Binder substitutions against a DUF6665 family protein

The target is a DUF6665 family protein from Sporichthya, possibly one domain of it: MRDLRRSWSYHESVLKELSGERANTLGRAGVRLNEALTAYASVLETGADPDRVETALTEARDAAWALVVQRECAGFRSKDFTWLREHWGVPEEVLRRI

The starting minibinder is: SLSSEEKKAILLSILFNIVRSEEREENGEVIISKEAKQFLKEVDENERKQALDVIQGMFGPKIAKKIAKKVKKLV

Predicted structure:
């Protein structure tokens, strides 16, 4: 929340320029990442088969990267991927693969 | 009448203001105009979900969940 408060005017300006098509694409990227992280957690809880773990990590990496790209297309700028860990709970093993 | 894109822009603006209100007013009542509240009630559930997905993309799932709960109480 602290970082979000510091950037309210920034977020407001991004929102004002965000087209409907670009907004939908950003939303879909977030849904994809949520689904990927849920699937990864499920794989770990159901025996952590190494091939299934690798598949789930690859999808989570791809979903996280897609979200990075779509946030940049929407006008957000980030110096690192800390927000993925802090706001999305992305595991370190996924962050290392970006 | 409003186009689909205009409805999305208005809806996102309303949701963004609810996010800002949450930051200022911890567990308080959501403060939005009567017109904004009525607009939330009138858009269909899929339109609200799509807008909440955008909020999630901007702010993450924890905030999006909080806002979804507040919107559900308003509609």
């Amino acid at each position: 929340m602290r970082d979000l408060r510091r950037s309210w005017s920034y977020h407001e300006s991004v929102l004002k320029e965000l087209s409907g098509e670009r907004a939908n694409t950003l939303g879909r990227a977030g849904v994809r990442l949520n689904e990927a992280l849920t699937a990864y957690a499920s794989v770990l809880e159901t025996g952590a088969d190494p091939d299934r773990v690798e598949t789930a990590l690859t999808e989570a990496r791809d979903a996280a990267w897609a979200l990075v790209v779509q946030r940049e297309c929407a006008g957000f700028r980030s110096k690192d991927f800390t927000w993925l860990r802090e706001h999305w709970g992305v595991p370190e093993e996924v962050l290392r693969r970006i | 009448s409003l186009s689909s894109e205009e409805k999305k822009a208005i809806l996102l603006s309303i949701l963004f203001n609810i996010v800002r209100s949450e930051e200022r007013e911890e567990n308080g009542e959501v403060i939005i105009s009567k017109e904004a509240k009525q607009f939330l009630k009138e858009v269909d559930e899929n339109e609200r979900k799509q807008a909440l997905d955008v909020i999630q993309g901007m702010f993450g799932p924890k905030i999006a969940k909080k806002i979804a709960k507040k919107v559900k109480k308003l509609v």

Every structure and outcome here is computed, and none comes from measurement.

If you make F16→K, F59→G and P61→K in the starting binder, predicted binding drops sharply. Originally, F16 lies against the target's W8, H11, E12 and L15, F59 against its L4, W8 and H11, and P61 against its W88. The variant cannot be placed reliably, plausibly because two aromatic rings leave the same patch.

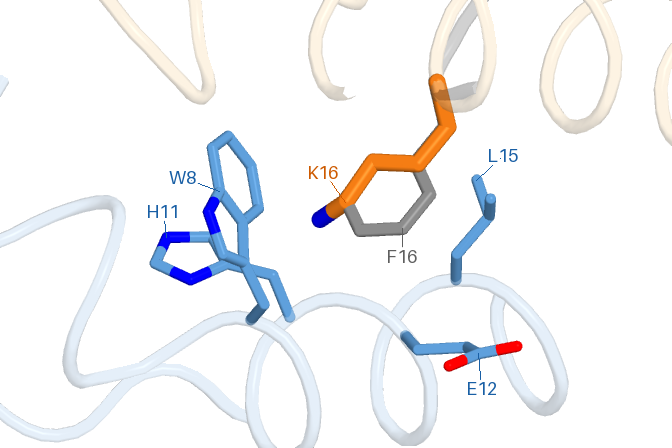
F16→K, overlaid on the earlier pose near target W8, H11, E12 and L15, with old side chains gray, new ones orange and target residues blue. Dashes in these pictures mark polar contacts in a single prediction; the text counts only contacts that most of the models share.

With E5→S, K8→M, A9→K and E23→L in place, the binder is predicted to outperform the starting design. On the binder's first helix, S5 and K9 hydrogen-bond to the backbones of target G20 and K16, respectively. M8 trades a hydrogen bond with target N24 for contact with G20. L23 meets target L4 and W8 instead of R5 and W8, a setting that likely suits leucine better than glutamate. All four carry forward as the best design so far.

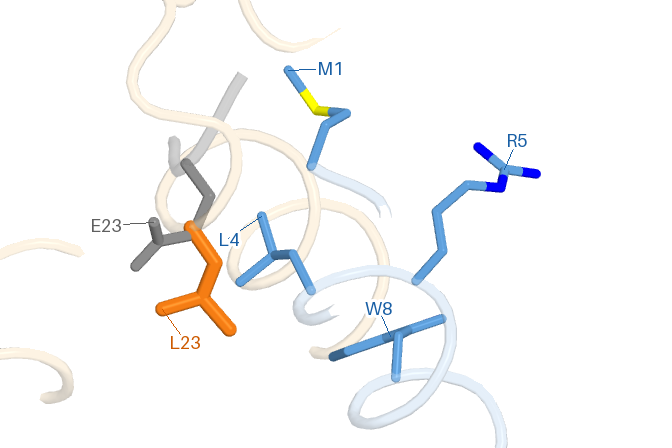
E23→L beside target L4, R5 and W8.

The variant with S5→E, S13→A and V54→L is modelled as a severely compromised binder. Previously, S5 bonded to the target's G20 backbone, S13 grazed its L15 and V54 rested on its A23. No dependable pose emerges, so the cause stays unclear.

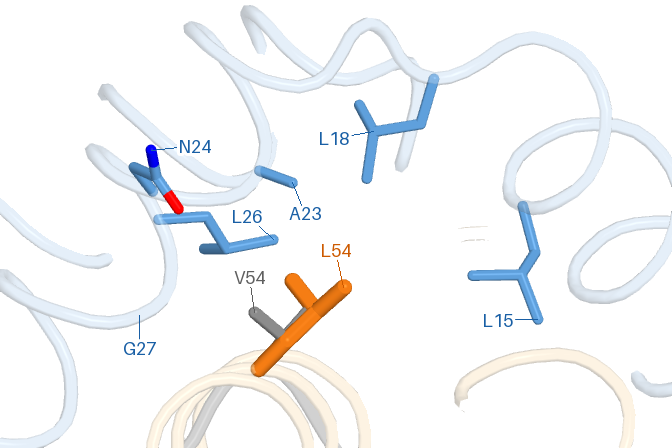
V54→L near target L18, A23 and L26.

The predicted change in binding for M8→F, Q56→R, M58→S and F59→L is a large decrease. F8 only skims the target, and R56 lacks glutamine's hydrogen bond to target N34. Although S58 and L59 keep their neighbours, the binder's G57 loses its backbone bond to target R71, and its L12 and F16 lose contacts too.

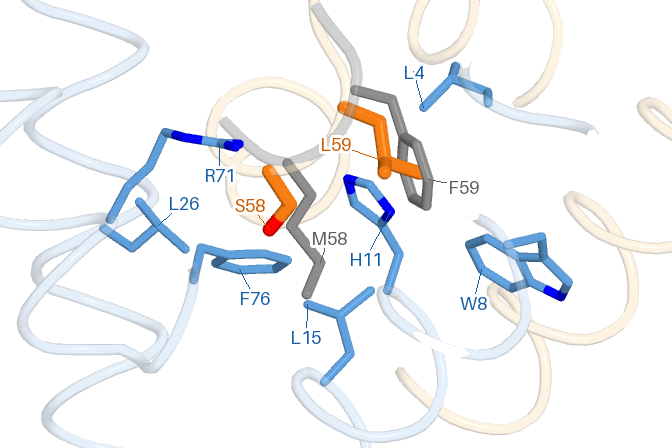
M58→S and F59→L among target W8, H11, R71 and F76.

Make L12→A, F16→W, Q50→N and M58→L, and predicted binding falls steeply. W16 keeps phenylalanine's partners and L58 adds target L15 and L26, but the short A12 hardly reaches L15. The binder's V19 and F59 also leave target W8, suggesting that gains in one place need not offset looser packing in another.

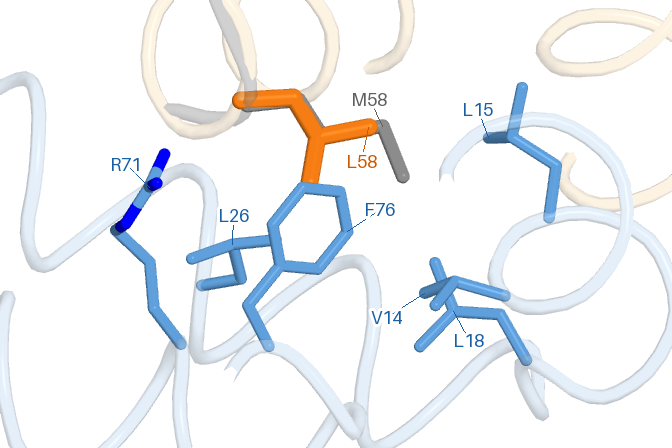
M58→L beside target L15, L26 and F76.

With L23→A, R24→H, E26→S and D53→F, the binder is expected to underperform the best design so far. A23 retains target W8 but loses L4, a plausible cost of shortening the side chain. F53 meets target G27 and V31 just as aspartate did, while binder positions 24 and 26 remain without stable contacts.

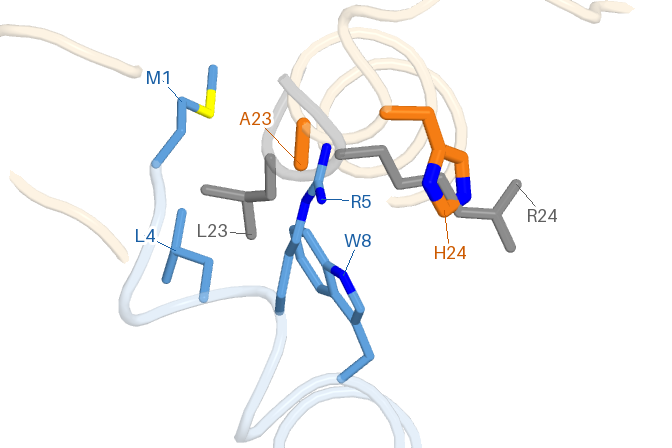
L23→A and R24→H near target L4 and W8.

The design carrying K9→R, R20→L, R24→H and Q50→D comes out as a weaker predicted binder. R9 drops the bond to the target's K16 backbone. L20 still touches target W8 but, being uncharged, cannot keep arginine's salt bridge to E12. The binder's Q56 also loses its bond to target N34, so lost polar contacts may add up.

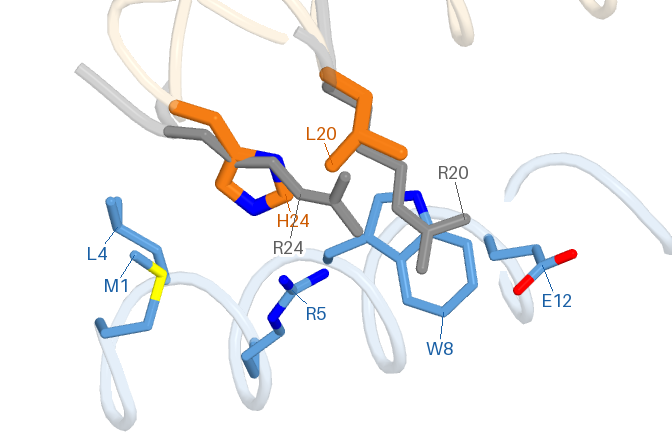
R20→L and R24→H near target L4, W8 and E12.

For S5→A, R20→L, V54→S and P61→Y, the computed effect is a large loss of binding. S54 and Y61 gain hydrogen bonds to the backbones of target A23 and H87, respectively. However, A5 and L20 disengage and the binder's L12 leaves target L15, so the new bonds apparently cannot compensate for a loosened first helix.

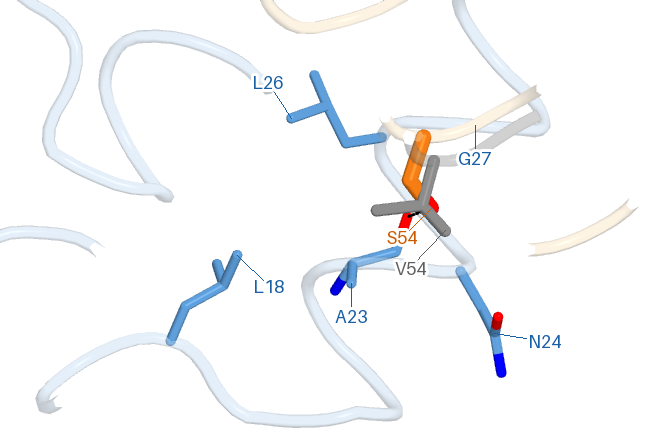
V54→S beside target A23, N24 and L26.

If you introduce L23→M, D53→Y and G57→D, predicted binding goes far down. Before, L23 touched target L4 and W8, D53 lay over target G27 and V31, and G57 bonded through its backbone to target R71. The new pose is unresolved, though a charged side chain may fit poorly where glycine approached so closely.

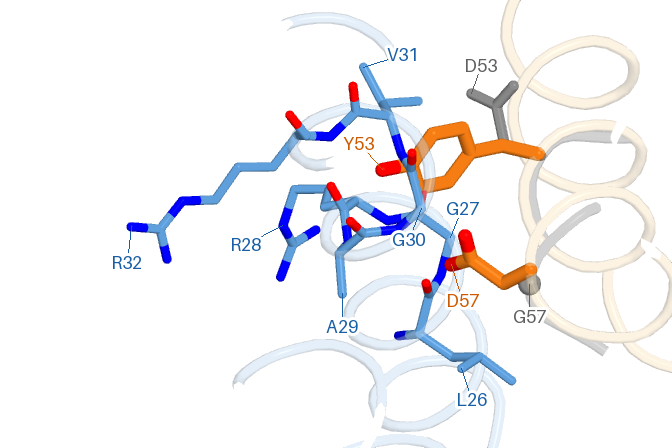
G57→D and D53→Y, overlaid on the earlier pose near target L26, G27, G30 and V31.

With M8→F, L23→N, F59→Q and K62→V in place, the binder is predicted to trail the best design so far by a wide margin. Q59 hydrogen-bonds to target H11 but gives up W8, and N23 loses target L4 and W8. The pose shifts, and the binder's bonds to target N34 and R71 disappear. These polar amides seem poor replacements for hydrophobic packing.

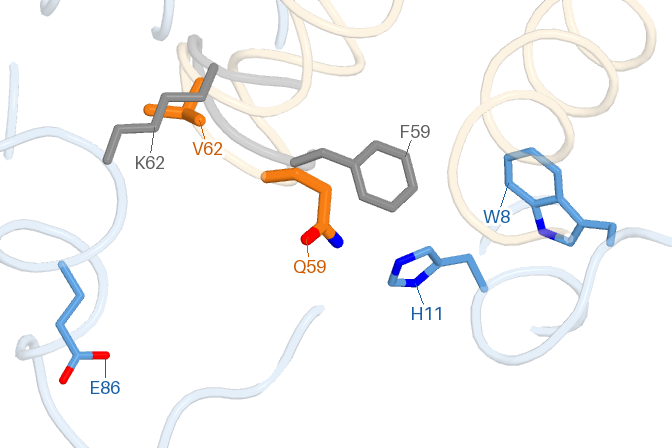
F59→Q and K62→V with target W8, H11 and E86.

The R20→E, R24→I and G57→D variant is modelled as a badly weakened binder, with no trustworthy pose. Glutamate puts a negative charge where arginine paired with target E12, which could cause repulsion. Aspartate again replaces the binder glycine beside target R71, so either substitution could be responsible.

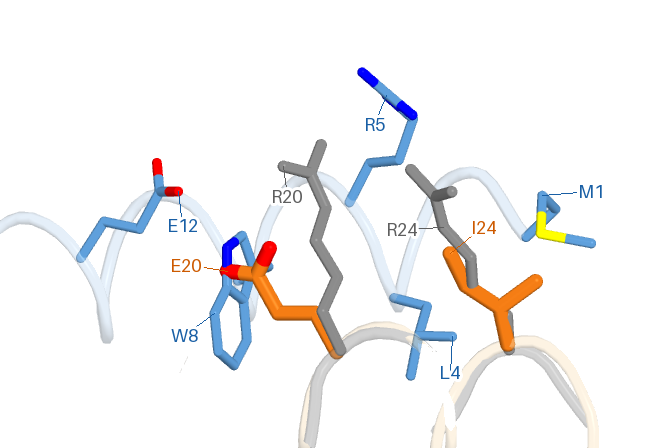
R20→E and R24→I, overlaid on the earlier pose near target W8 and E12.

The expected result of S13→A, N17→Q, R20→K and G60→D is a steep decline in binding. D60, in a binder loop, moves against target H87 and W88, while A13 and Q17 make only glancing contacts. K20 holds neither target W8 nor E12, suggesting that positive charge alone does not reproduce arginine's fit.

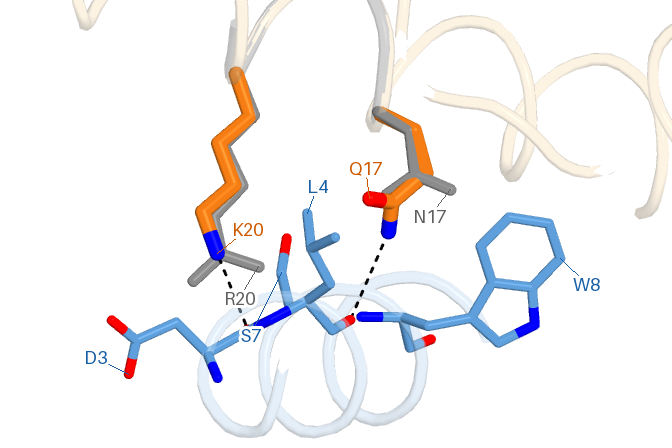
R20→K and N17→Q near target L4, S7 and W8, with the old binder overlaid on the new pose.

Substitute L12→M, N17→Q, R20→Q and V54→L, and predicted binding decreases greatly. M12 keeps target L15, and L54 reaches beyond target A23 to L18 and L26. Q20 stays on target W8 without the salt bridge to E12. These contacts do not readily explain so large a drop.

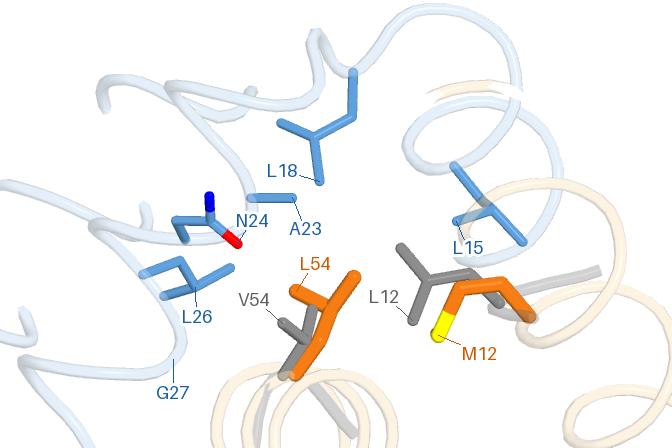
V54→L and L12→M among target L15, L18, A23 and L26.

With Q50→D, G57→A and K66→A, the binder is predicted to surpass the best design so far. On the third helix, A57 keeps the backbone bond to target R71 and adds contact with L26, probably because its methyl group fills a small gap. The binder's M8 gains target A23, whereas D50 only brushes target N24 and A66 has no stable partner. The salt bridge to target E12 and the bond to N34 both vanish, so neither appears indispensable. All three substitutions carry forward.

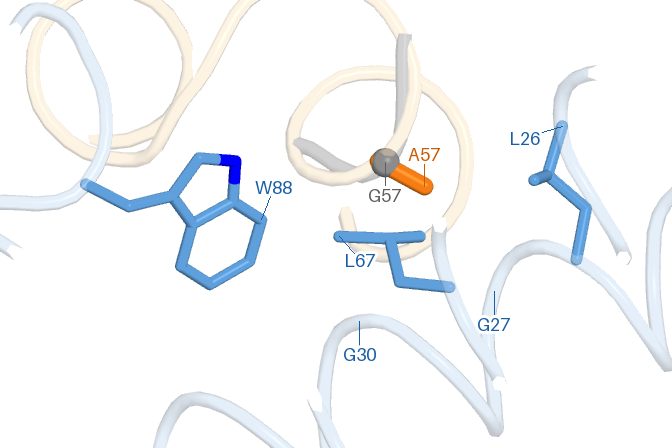
G57→A beside target L26, G27 and L67.

The design with A57→F, F59→V and P61→M is computed to be a much poorer binder and has no reliable placement. A phenyl ring may overfill the space by target L26 that alanine occupied, while valine offers target W8 and H11 less surface than phenylalanine did.

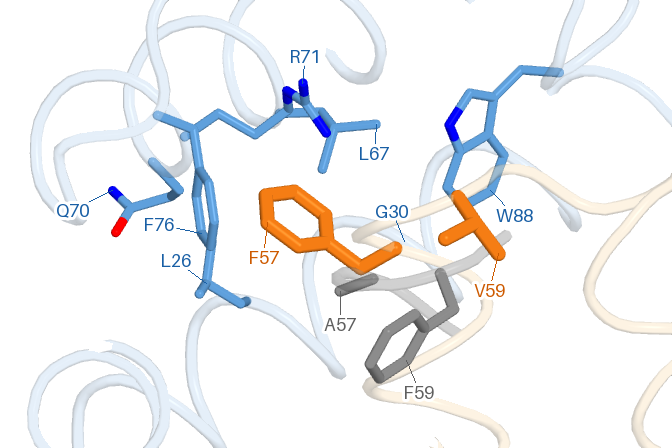
A57→F and F59→V with target L26, L67, R71 and W88.

The predicted shift in binding for L23→K, D53→E and Q56→E is a large fall. K23 keeps target W8 but loses L4, placing a charge at a hydrophobic contact. E53 and E56 retain their predecessors' partners, so the contacts explain the size of the loss only partly.

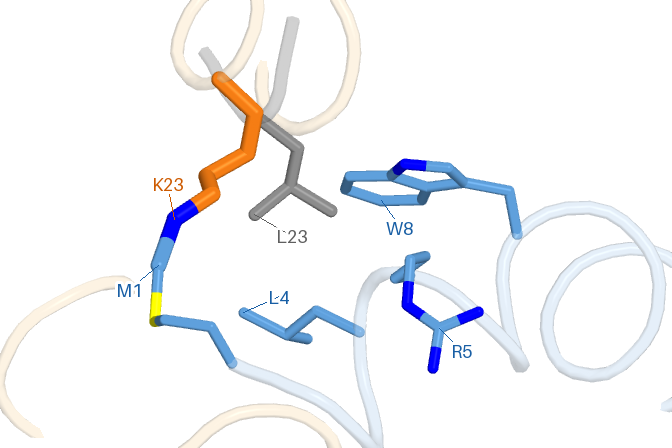
L23→K near target L4, R5 and W8.

If you make F16→K, L23→E and A57→G, binding is expected to weaken sharply. K16 and E23 form salt bridges with target E12 and R5, respectively. Yet K16 loses target H11 and L15, E23 loses target L4 and W8, and G57 loses target L26. Exposed charge pairs likely repay little of this lost packing.

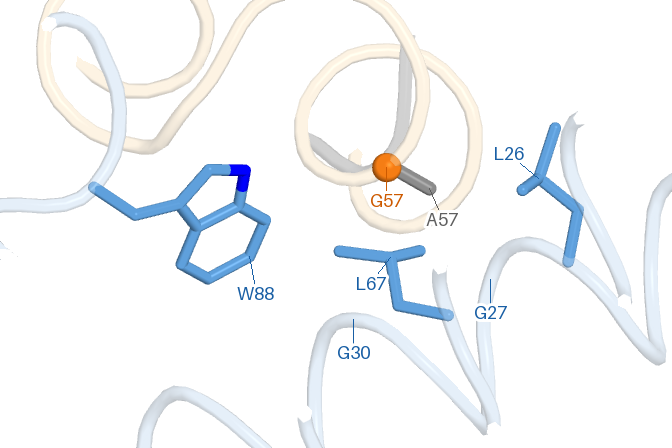
A57→G beside target L26, G27 and L67.

With F16→K, F59→E and P61→K in place, the binder is predicted to fall well short of the best design so far. E59 hydrogen-bonds to target H11, and K61 to target N34 and the H87 backbone. K16, however, touches only target E12. Again, added polar bonds seem unable to stand in for the aromatic rings.

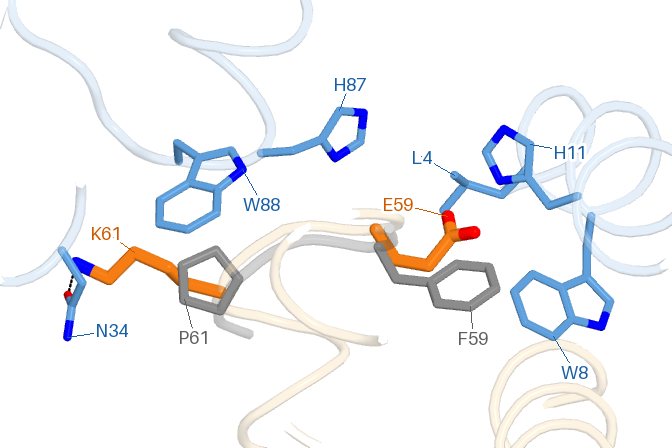
F59→E and P61→K with target W8, H11, N34 and H87.

The L12→K, F16→K and V54→I variant is modelled as a greatly impaired binder. K16 pairs with target E12 but gives up H11 and L15, and K12 only grazes L15, leaving that hydrophobic residue poorly covered. I54 keeps target A23, although the binder's M8 loses it.

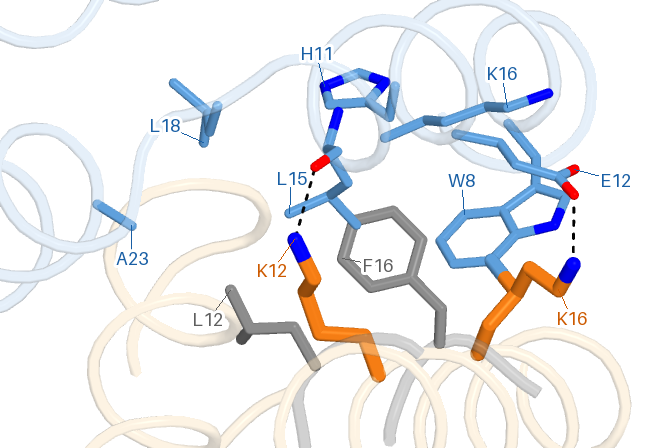
F16→K and L12→K near target W8, H11, E12 and L15.

The best design overall combines E5→S, K8→M, A9→K, E23→L, Q50→D, G57→A and K66→A. It has a confidently modelled interface and is predicted to bind far better than the start: SLSSSEKMKILLSILFNIVRSELREENGEVIISKEAKQFLKEVDENERKDALDVIQAMFGPKIAKAIAKKVKKLV

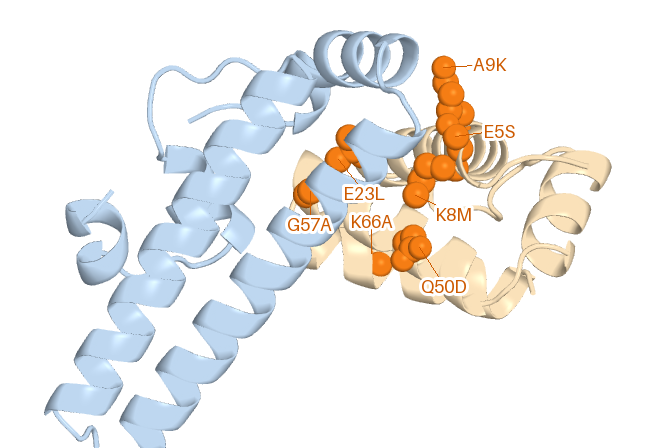
The final complex, with the target pale blue, the binder pale orange and side chains that differ from the start as orange spheres.

The predictions favor hydrophobic coverage of the target's L4, W8, H11 and L15, supplied by phenylalanine at binder positions 16 and 59, leucine at 12 and 23, and valine at 19. They also favor arginine at binder position 20, against target W8, even without its salt bridge. Near target G20 and A23, the preferred binder residues are a small hydrogen-bonding S5, a flexible M8 and a compact V54. Binder A57 fits beside target L26 and, with M58, offers backbone bonds to target R71, while binder Q56 and P61 cover target W88.

The predictions argue against bulk or charge at binder position 57, and against trading the hydrophobic residues at 12, 16, 23 and 59 for hydrogen bonds or salt bridges. Because every design changes several residues together, these preferences are inferences from combinations.